# Side-chain choices for a minibinder against an ArsR-family regulator

The binder covers a mostly helical surface of a bacterial ArsR-family transcriptional regulator, where hydrophobic side chains lie among charged and polar ones. It is an 88-residue minibinder that meets this surface with three helices.

Target sequence: MSQQTMKLLRECTPVFNILRDENRQEILMLLFDEGQMSVNQIADRLTLSRPAISHHLKHLLDAKVVTVQKSATVRYYNLSLEHSIVMLKRLIQSLESDQHNIAKN

Starting binder: MMSEAEREHDRRRKARFRAAAKGLPRGQRVILLFASELLNDARREGDAALYRSIFDAKNRRFAGVGTAAMADMKRADLATIRELERRQ

This is the structural model for those sequences.
């Protein structure tokens, strides 16, 4: 496995770790289905406390699978998968390149 | 910057996804979502080999899902593959 592939794998790990959490999966799908939502709106839909939702959203934000926008005093979250998809695609391409080079040698 | 044709394609793609994902367990919906987004990125880039690879993996993962909506999504993917391969 090349150094480039190892770097890409490390960069994708936050996405893989987020996707293993049931509540974070549910938040992602809720944002996909409903679009922009505040913490209160998410908490109401999932019957989870506001601090629990904020905790999960922080992890989703750090993994770059959501964005946040402040409107007046309220924070609104949106699903944003573009960065994660580009990184996953690069990882796949890097793995394929590594395998091709091995076969060629 | 999306053209009108690309916006229409995106609306149809998302509608097919919503129909196919309906009733799936949460974890399977998320997997299908990421697969769908990866396929669309491969389509936009014209990468037929990558599209085919992801399609084959998706098809195997969801082989037990026999809904009309999943079949419709598969038909749309096959049409995309034919178009991409024709351009090579």
């Amino acid at each position: 496995m090349s150094q480039q592939t190892m770097k890409l794998l490390r960069e994708c790990t936050p996405v893989f770790n987020i996707l293993r959490d049931e509540n974070r999966q549910e938040i992602l799908m809720l944002l996909f289905d409903e679009g922009q939502m505040s913490v209160n709106q998410i908490a109401d839909r999932l019957t989870l406390s506001r601090p629990a939702i904020s905790h999960h959203l922080k992890h989703l934000l750090d993994a770059k699978v959501v964005t946040v926008q402040k409107s007046a005093t309220v924070r609104y979250y949106n699903l944003s998968l573009e960065h994660s998809i580009v990184m996953l695609k690069r990882l796949i391409q890097s793995l394929e390149s590594d395998q091709h080079n091995i076969a060629k040698n | 910057m999306m053209s009108e044709a690309e916006r229409e394609h995106d609306r149809r793609r998302k509608a097919r996804f919503r129909a196919a994902a309906k009733g799936l367990p949460r974890g399977q919906r998320v997997i299908l979502l990421f697969a769908s987004e990866l396929l669309n990125d491969a389509r936009r880039e014209g990468d037929a080999a990558l599209y085919r690879s992801i399609f084959d993996a998706k098809n195997r993962r969801f082989a037990g899902v026999g809904t009309a909506a999943m079949a419709d999504m598969k038909r749309a993917d096959l049409a995309t593959i034919r178009e991409l391969e024709r351009r090579q």

All structures and binding effects here are computed, not measured. Each mutant is made from, and compared with, the incumbent, meaning the best design so far. Target residues are marked as such, and all others belong to the binder.

## 1. L38R

L38, on helix 2, rests against target I85, L88 and K89. What happens when it becomes arginine?

Result: Predicted binding is far weaker, and the starting design stays. The mutant cannot be placed reliably on the target, probably because a charge is costly to bury among aliphatic side chains and beside a lysine.

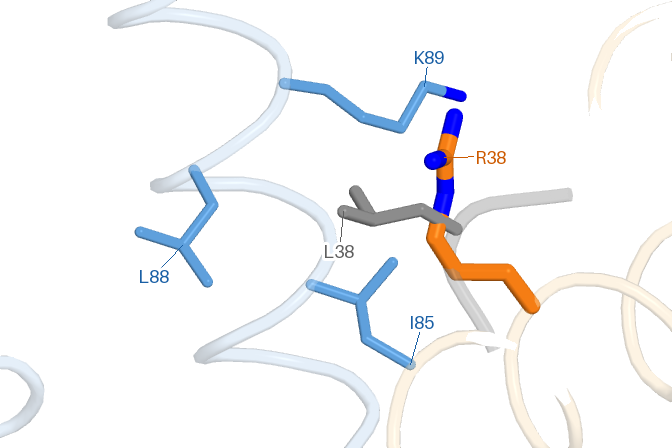
L38R beside target I85, L88 and K89, with the old side chain gray, the new one orange and target residues blue. Here and below, any dashes link polar atoms that lie close in one sampled model; the text goes by what most predictions agree on, which may be fewer bonds.

## 2. L33R

L33, also on helix 2, touches target F32 and L81. How does arginine fare here?

Result: The calculation strongly disfavors it, so leucine stays. No dependable bound arrangement emerges. The target's phenylalanine and leucine likely offer a charged group nothing to replace the water it would shed.

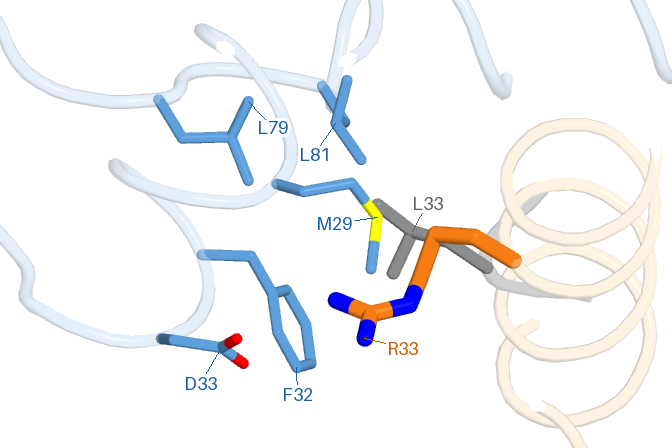
L33R near target M29, F32, D33, L79 and L81.

## 3. F17H

F17, on helix 1, lies against target M29 and F32. What does histidine do in its place?

Result: Computed binding goes down, and the substitution is dropped. The modelled complex is uncertain, but a smaller, more polar ring plausibly makes a poorer partner for these nonpolar side chains.

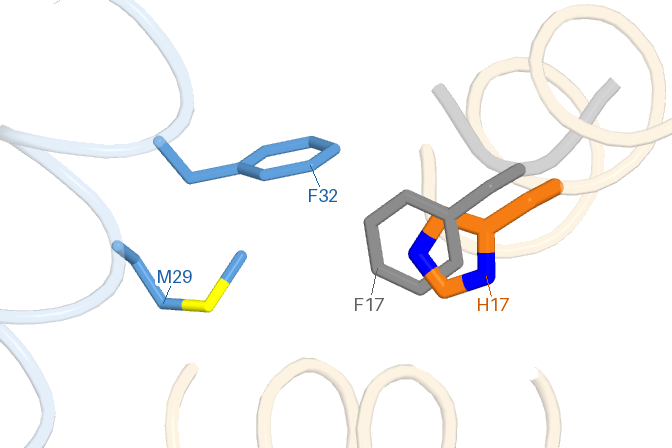
F17H beside target M29 and F32.

## 4. L50F

L50, on helix 3, contacts target K89. What is the effect of phenylalanine?

Result: Predicted binding is far stronger, and this mutant becomes the incumbent. F50 keeps target K89 and reaches target I92 and Q93. Elsewhere, K14 meets target F32, E37 meets target L81, and I54 meets target I92. The broad ring seems to fill space that leucine leaves open, perhaps settling the wider interface.

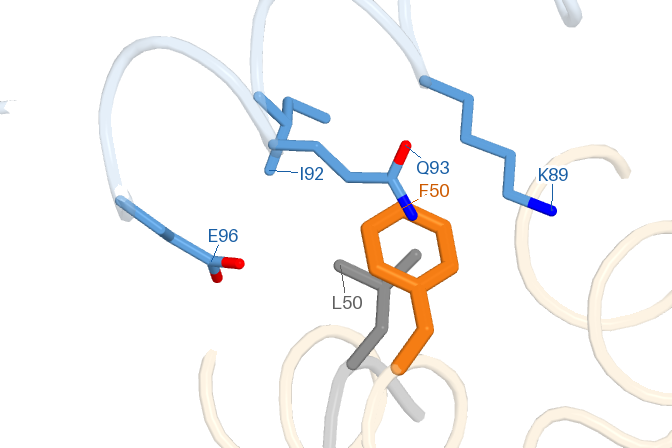
L50F near target K89, I92, Q93 and E96.

## 5. F50R

F50 now spans target K89, I92 and Q93. How does arginine compare?

Result: Computed binding drops sharply, so F50 stays. R50 only grazes target K89. Although E45 gains a salt bridge to that lysine, L38 loses contact with it, and R26 parts from target Q25. Arginine probably gives up the ring's hydrophobic packing while bringing like charges together.

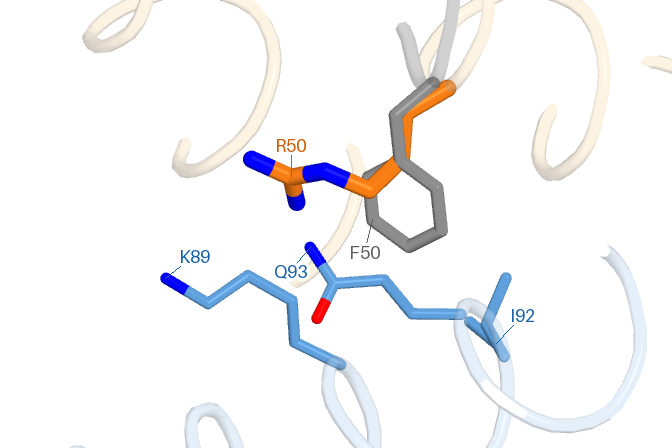
F50R beside target K89, I92 and Q93.

## 6. L38I

L38 sits against target I85, L88 and K89. What follows from a switch to its isomer, isoleucine?

Result: The mutant is disfavored by the calculation and set aside. I38 holds target I85 and L88 but loses the lysine, while K14 leaves target F32 and E37 leaves target L81. With hydrophobicity so similar, branching nearer the backbone is the likely cause.

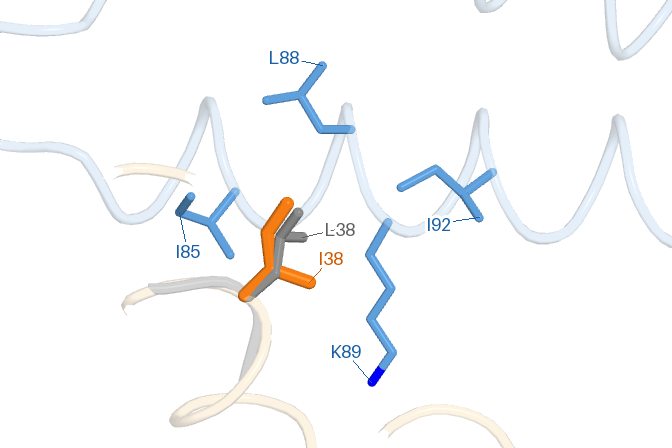
L38I near target I85, L88, K89 and I92.

## 7. F50M

The F50 ring covers target K89, I92 and Q93. What if methionine takes over?

Result: Predicted binding is much weaker, and the ring is kept. M50 touches only target I92 and Q93. Contacts also lapse between R26 and target Q25, E37 and target L81, and I54 and target I92. A flexible nonpolar chain apparently cannot stand in for a flat, rigid face.

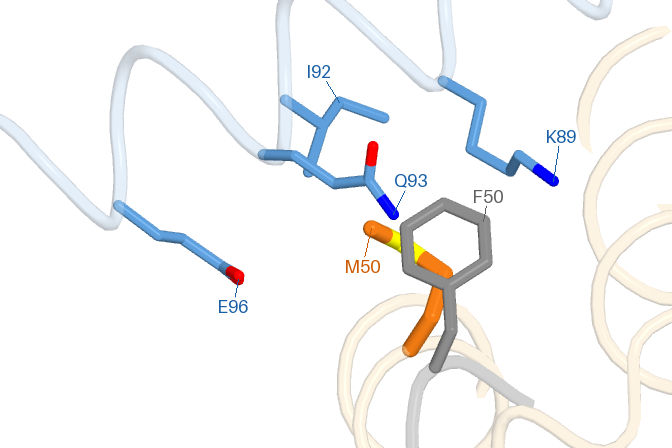
F50M near target K89, I92, Q93 and E96.

## 8. E37Q

E37, on helix 2, lies along target L81 and I85. How does its neutral counterpart, glutamine, perform?

Result: Computed binding falls, so glutamate remains. Q37 touches the same residues, leaving the loss unexplained by contacts. The negative charge may contribute at longer range.

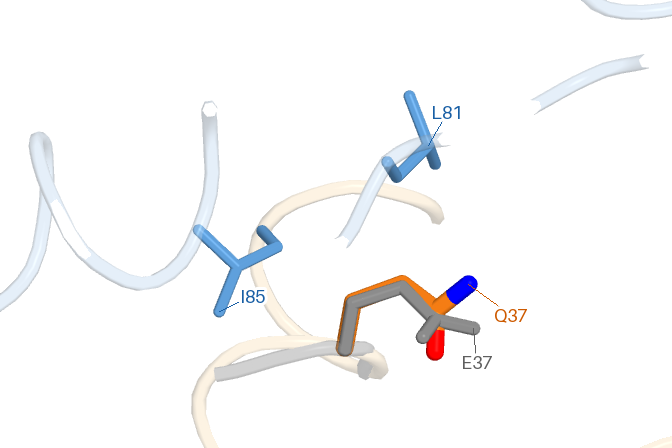
E37Q beside target L81 and I85.

## 9. L33D

In the incumbent, L33 nestles among target M29, F32 and L81. What does aspartate bring?

Result: It is heavily disfavored by the calculation and is discarded. As with arginine, no trustworthy placement is found. Losses with both charges suggest that this site needs a nonpolar side chain, and aspartate is also a poor helix former.

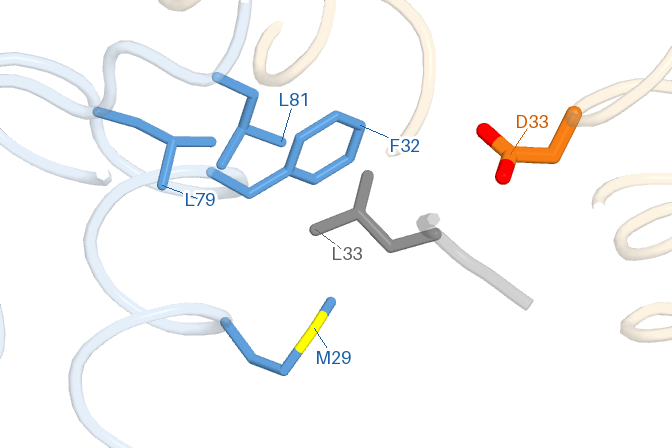
L33D laid onto the earlier design's pose, near target M29, F32, L79 and L81.

## 10. E37Y

E37 contacts target L81 and I85. What changes with a tyrosine there?

Result: Predicted binding is weaker, and the incumbent stands. Y37 keeps both contacts and adds target F32, so lost packing is not the evident cause. Like glutamine, tyrosine removes the negative charge, which may be their shared drawback.

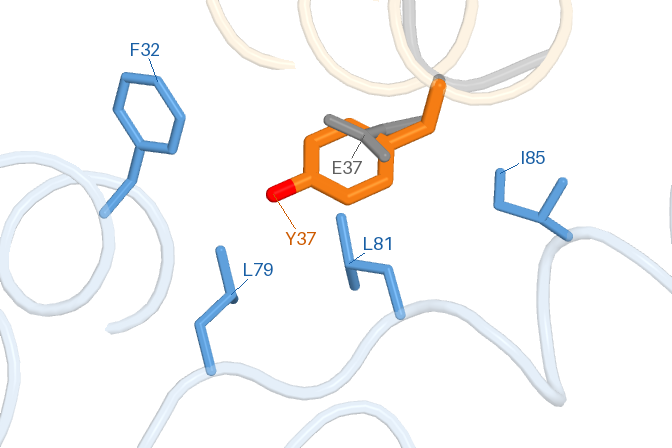
E37Y near target F32, L79, L81 and I85.

## 11. D41S

D41, on helix 2, touches target I85 and forms a salt bridge with target K89. How does serine compare?

Result: Computed binding is essentially unchanged, and serine is not adopted. S41 merely brushes those residues, while E45 gains a salt bridge to target K89. One ion pair may compensate for the other.

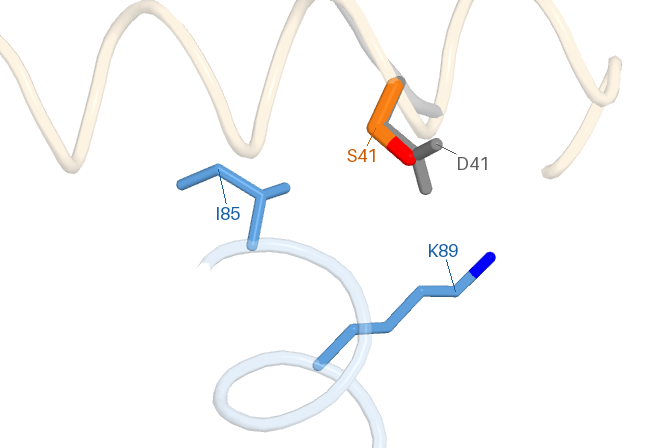
D41S beside target I85 and K89.

## 12. L38P

From within helix 2, L38 reaches target I85, L88 and K89. What does proline do here?

Result: Predicted binding weakens greatly, so leucine is retained. The mutant has no reliable position on the target. Proline lacks the backbone hydrogen-bond donor a helix uses, and probably distorts helix 2 as well as removing leucine's packing.

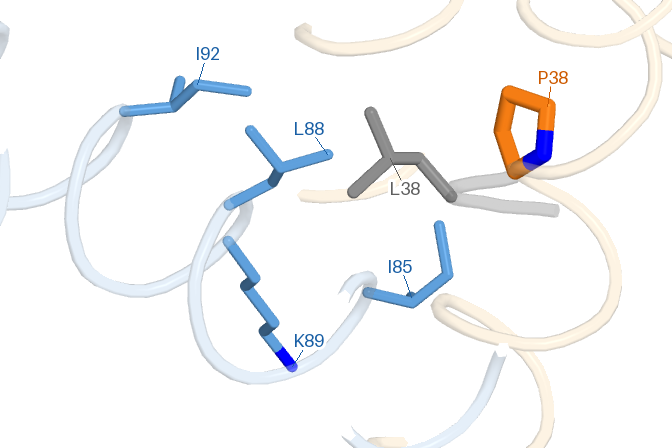
L38P laid onto the earlier design's pose, near target I85, L88, K89 and I92.

## 13. D41H

D41 leans on target I85 and pairs with target K89. What happens with histidine?

Result: Computed binding goes up, making D41H+L50F the incumbent. H41 stays against target I85, E45 takes over the salt bridge to target K89, and G27 loses a backbone hydrogen bond to target Q25. Serine also brings in E45 without a gain, so the ring's fit against the target isoleucine is the likelier benefit.

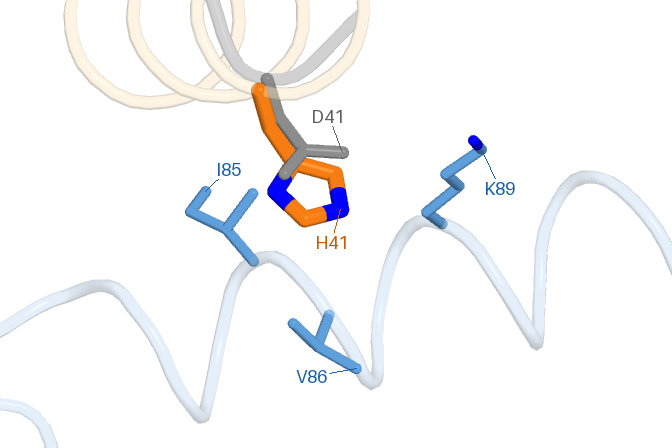
D41H near target I85, V86 and K89.

## 14. R26V

R26, on helix 2, forms salt bridges with target E22 and E26 and lies against target Q25 and E26. What is the effect of valine?

Result: The calculation favors it, and R26V+D41H+L50F is carried forward. V26 fits against target E22, Q25, E26 and M29, while F34 loses target L19. Exposed salt bridges are often worth little in water, so compact packing that extends to the methionine may outweigh them.

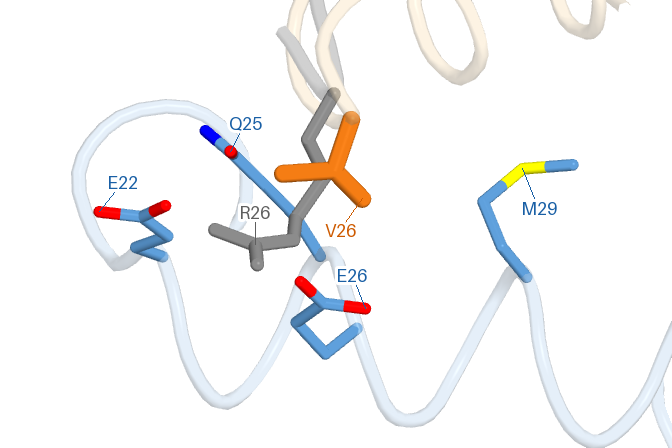
R26V beside target E22, Q25, E26 and M29.

## 15. R29K

R29, on helix 2, rests on target M29. How does lysine fare?

Result: Predicted binding is about the same, and arginine stays. K29 makes the same contact, presumably because either long side chain can lie along the methionine.

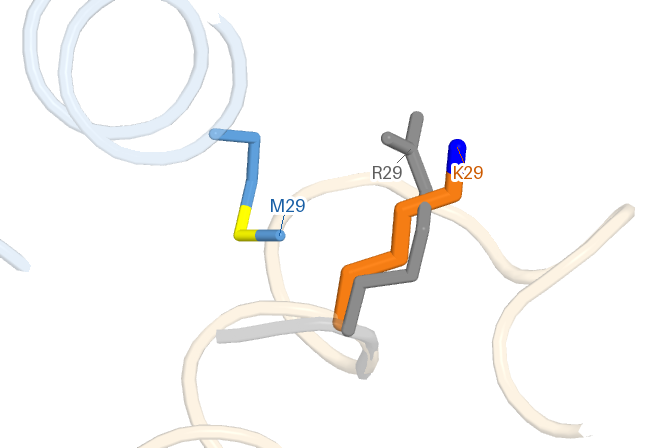
R29K beside target M29.

## 16. F50Y

F50 meets target K89, I92 and Q93. What does adding tyrosine's hydroxyl do?

Result: Computed binding goes down, leaving phenylalanine in place. Y50 retains target K89 and I92 but loses target Q93, while H41 picks up target K89. The hydroxyl may shift the ring or be costly to remove from water.

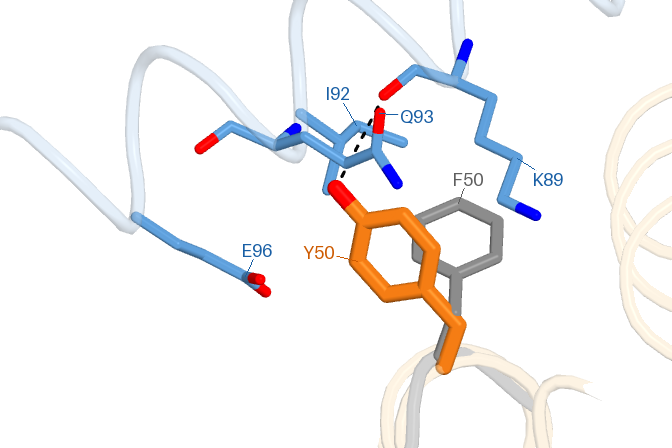
F50Y near target K89, I92, Q93 and E96.

## 17. D10E

D10, on helix 1, has no consistent contact with the target. What comes of lengthening it to glutamate?

Result: The calculation shows no clear preference, and D10 is kept. E10 finds no lasting partner either, as might be expected of a conservative change outside the interface.

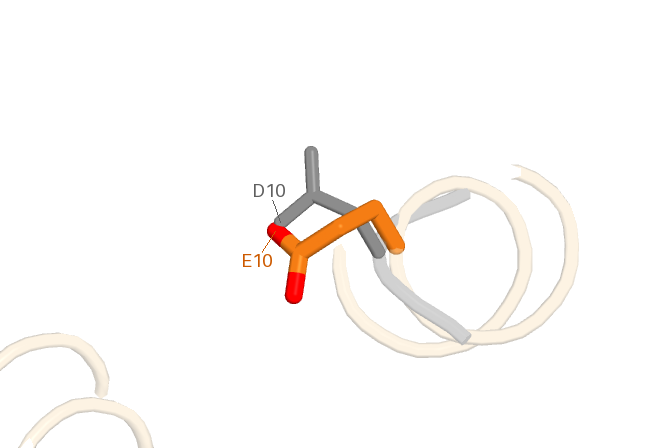
D10E, with no target residue close enough to be drawn.

## 18. V26W

V26 sits among target E22, Q25, E26 and M29. How does tryptophan compare?

Result: Predicted binding is weaker, so valine remains. W26 loses target Q25 but keeps the others, and G27 regains its backbone hydrogen bond to that glutamine. The indole may be too bulky to settle closely here.

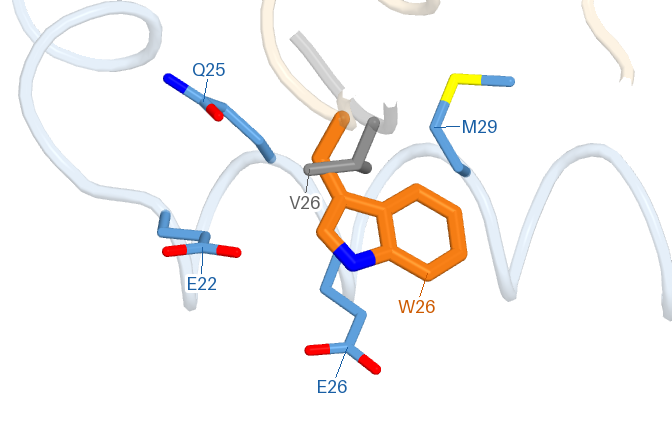
V26W near target E22, Q25, E26 and M29.

## 19. V26L

V26 contacts target E22, Q25, E26 and M29. What if it becomes leucine?

Result: Computed binding holds roughly level, and the incumbent is unchanged. L26 touches the same residues, while contact with target L19 passes from V30 to F34. Either modest aliphatic side chain appears to suit the site.

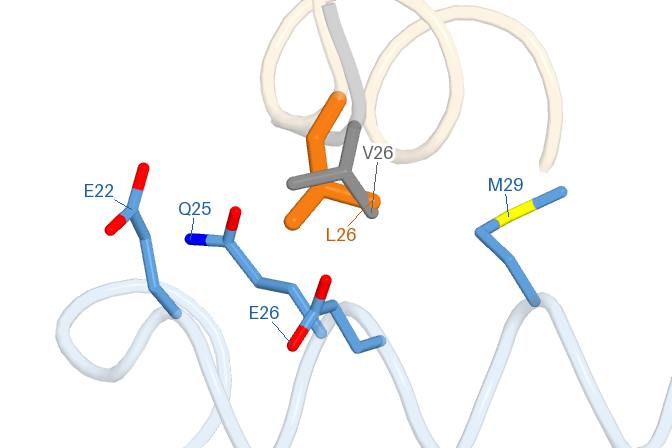
V26L beside target E22, Q25, E26 and M29.

## The best design and what the target wants

The best design is R26V+D41H+L50F, with far stronger predicted binding than the start.

Final binder: MMSEAEREHDRRRKARFRAAAKGLPVGQRVILLFASELLNHARREGDAAFYRSIFDAKNRRFAGVGTAAMADMKRADLATIRELERRQ

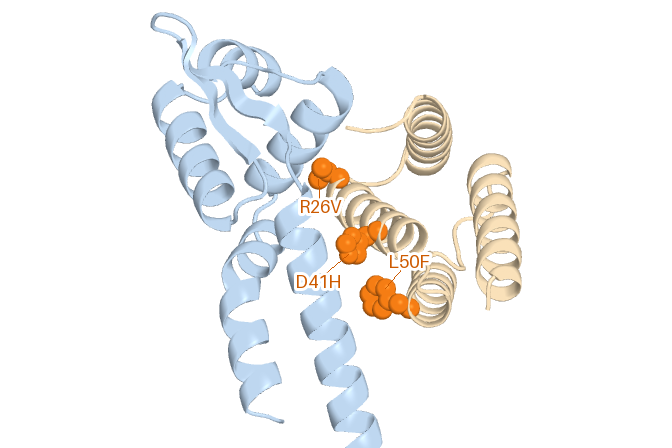
The final complex, with the target pale blue, the binder pale orange and the side chains from R26V+D41H+L50F as orange spheres.

The predictions favor a hydrophobic core along helix 2, with leucine at 33 against target M29, F32 and L81, and leucine at 38 against target I85 and K89. V30 and F34 also line this core, though neither is varied. Phenylalanine is preferred on both flanks: at 17 against target M29 and F32, and especially at 50 against target K89, I92 and Q93.

Around the core, the predictions favor valine or leucine at 26, glutamate at 37 and histidine at 41, with E45 and D47 supplying salt bridges to target K89. Conservative substitutions at 10 and 29 make little difference.

They argue most strongly against a charge at 33, arginine or proline at 38, and leucine, methionine or arginine at 50. Smaller penalties come with histidine at 17, isoleucine at 38, tyrosine at 50, tryptophan at 26, and glutamine or tyrosine at 37. On this surface, a well-fitted side chain appears to count for more than extra bulk or an extra salt bridge.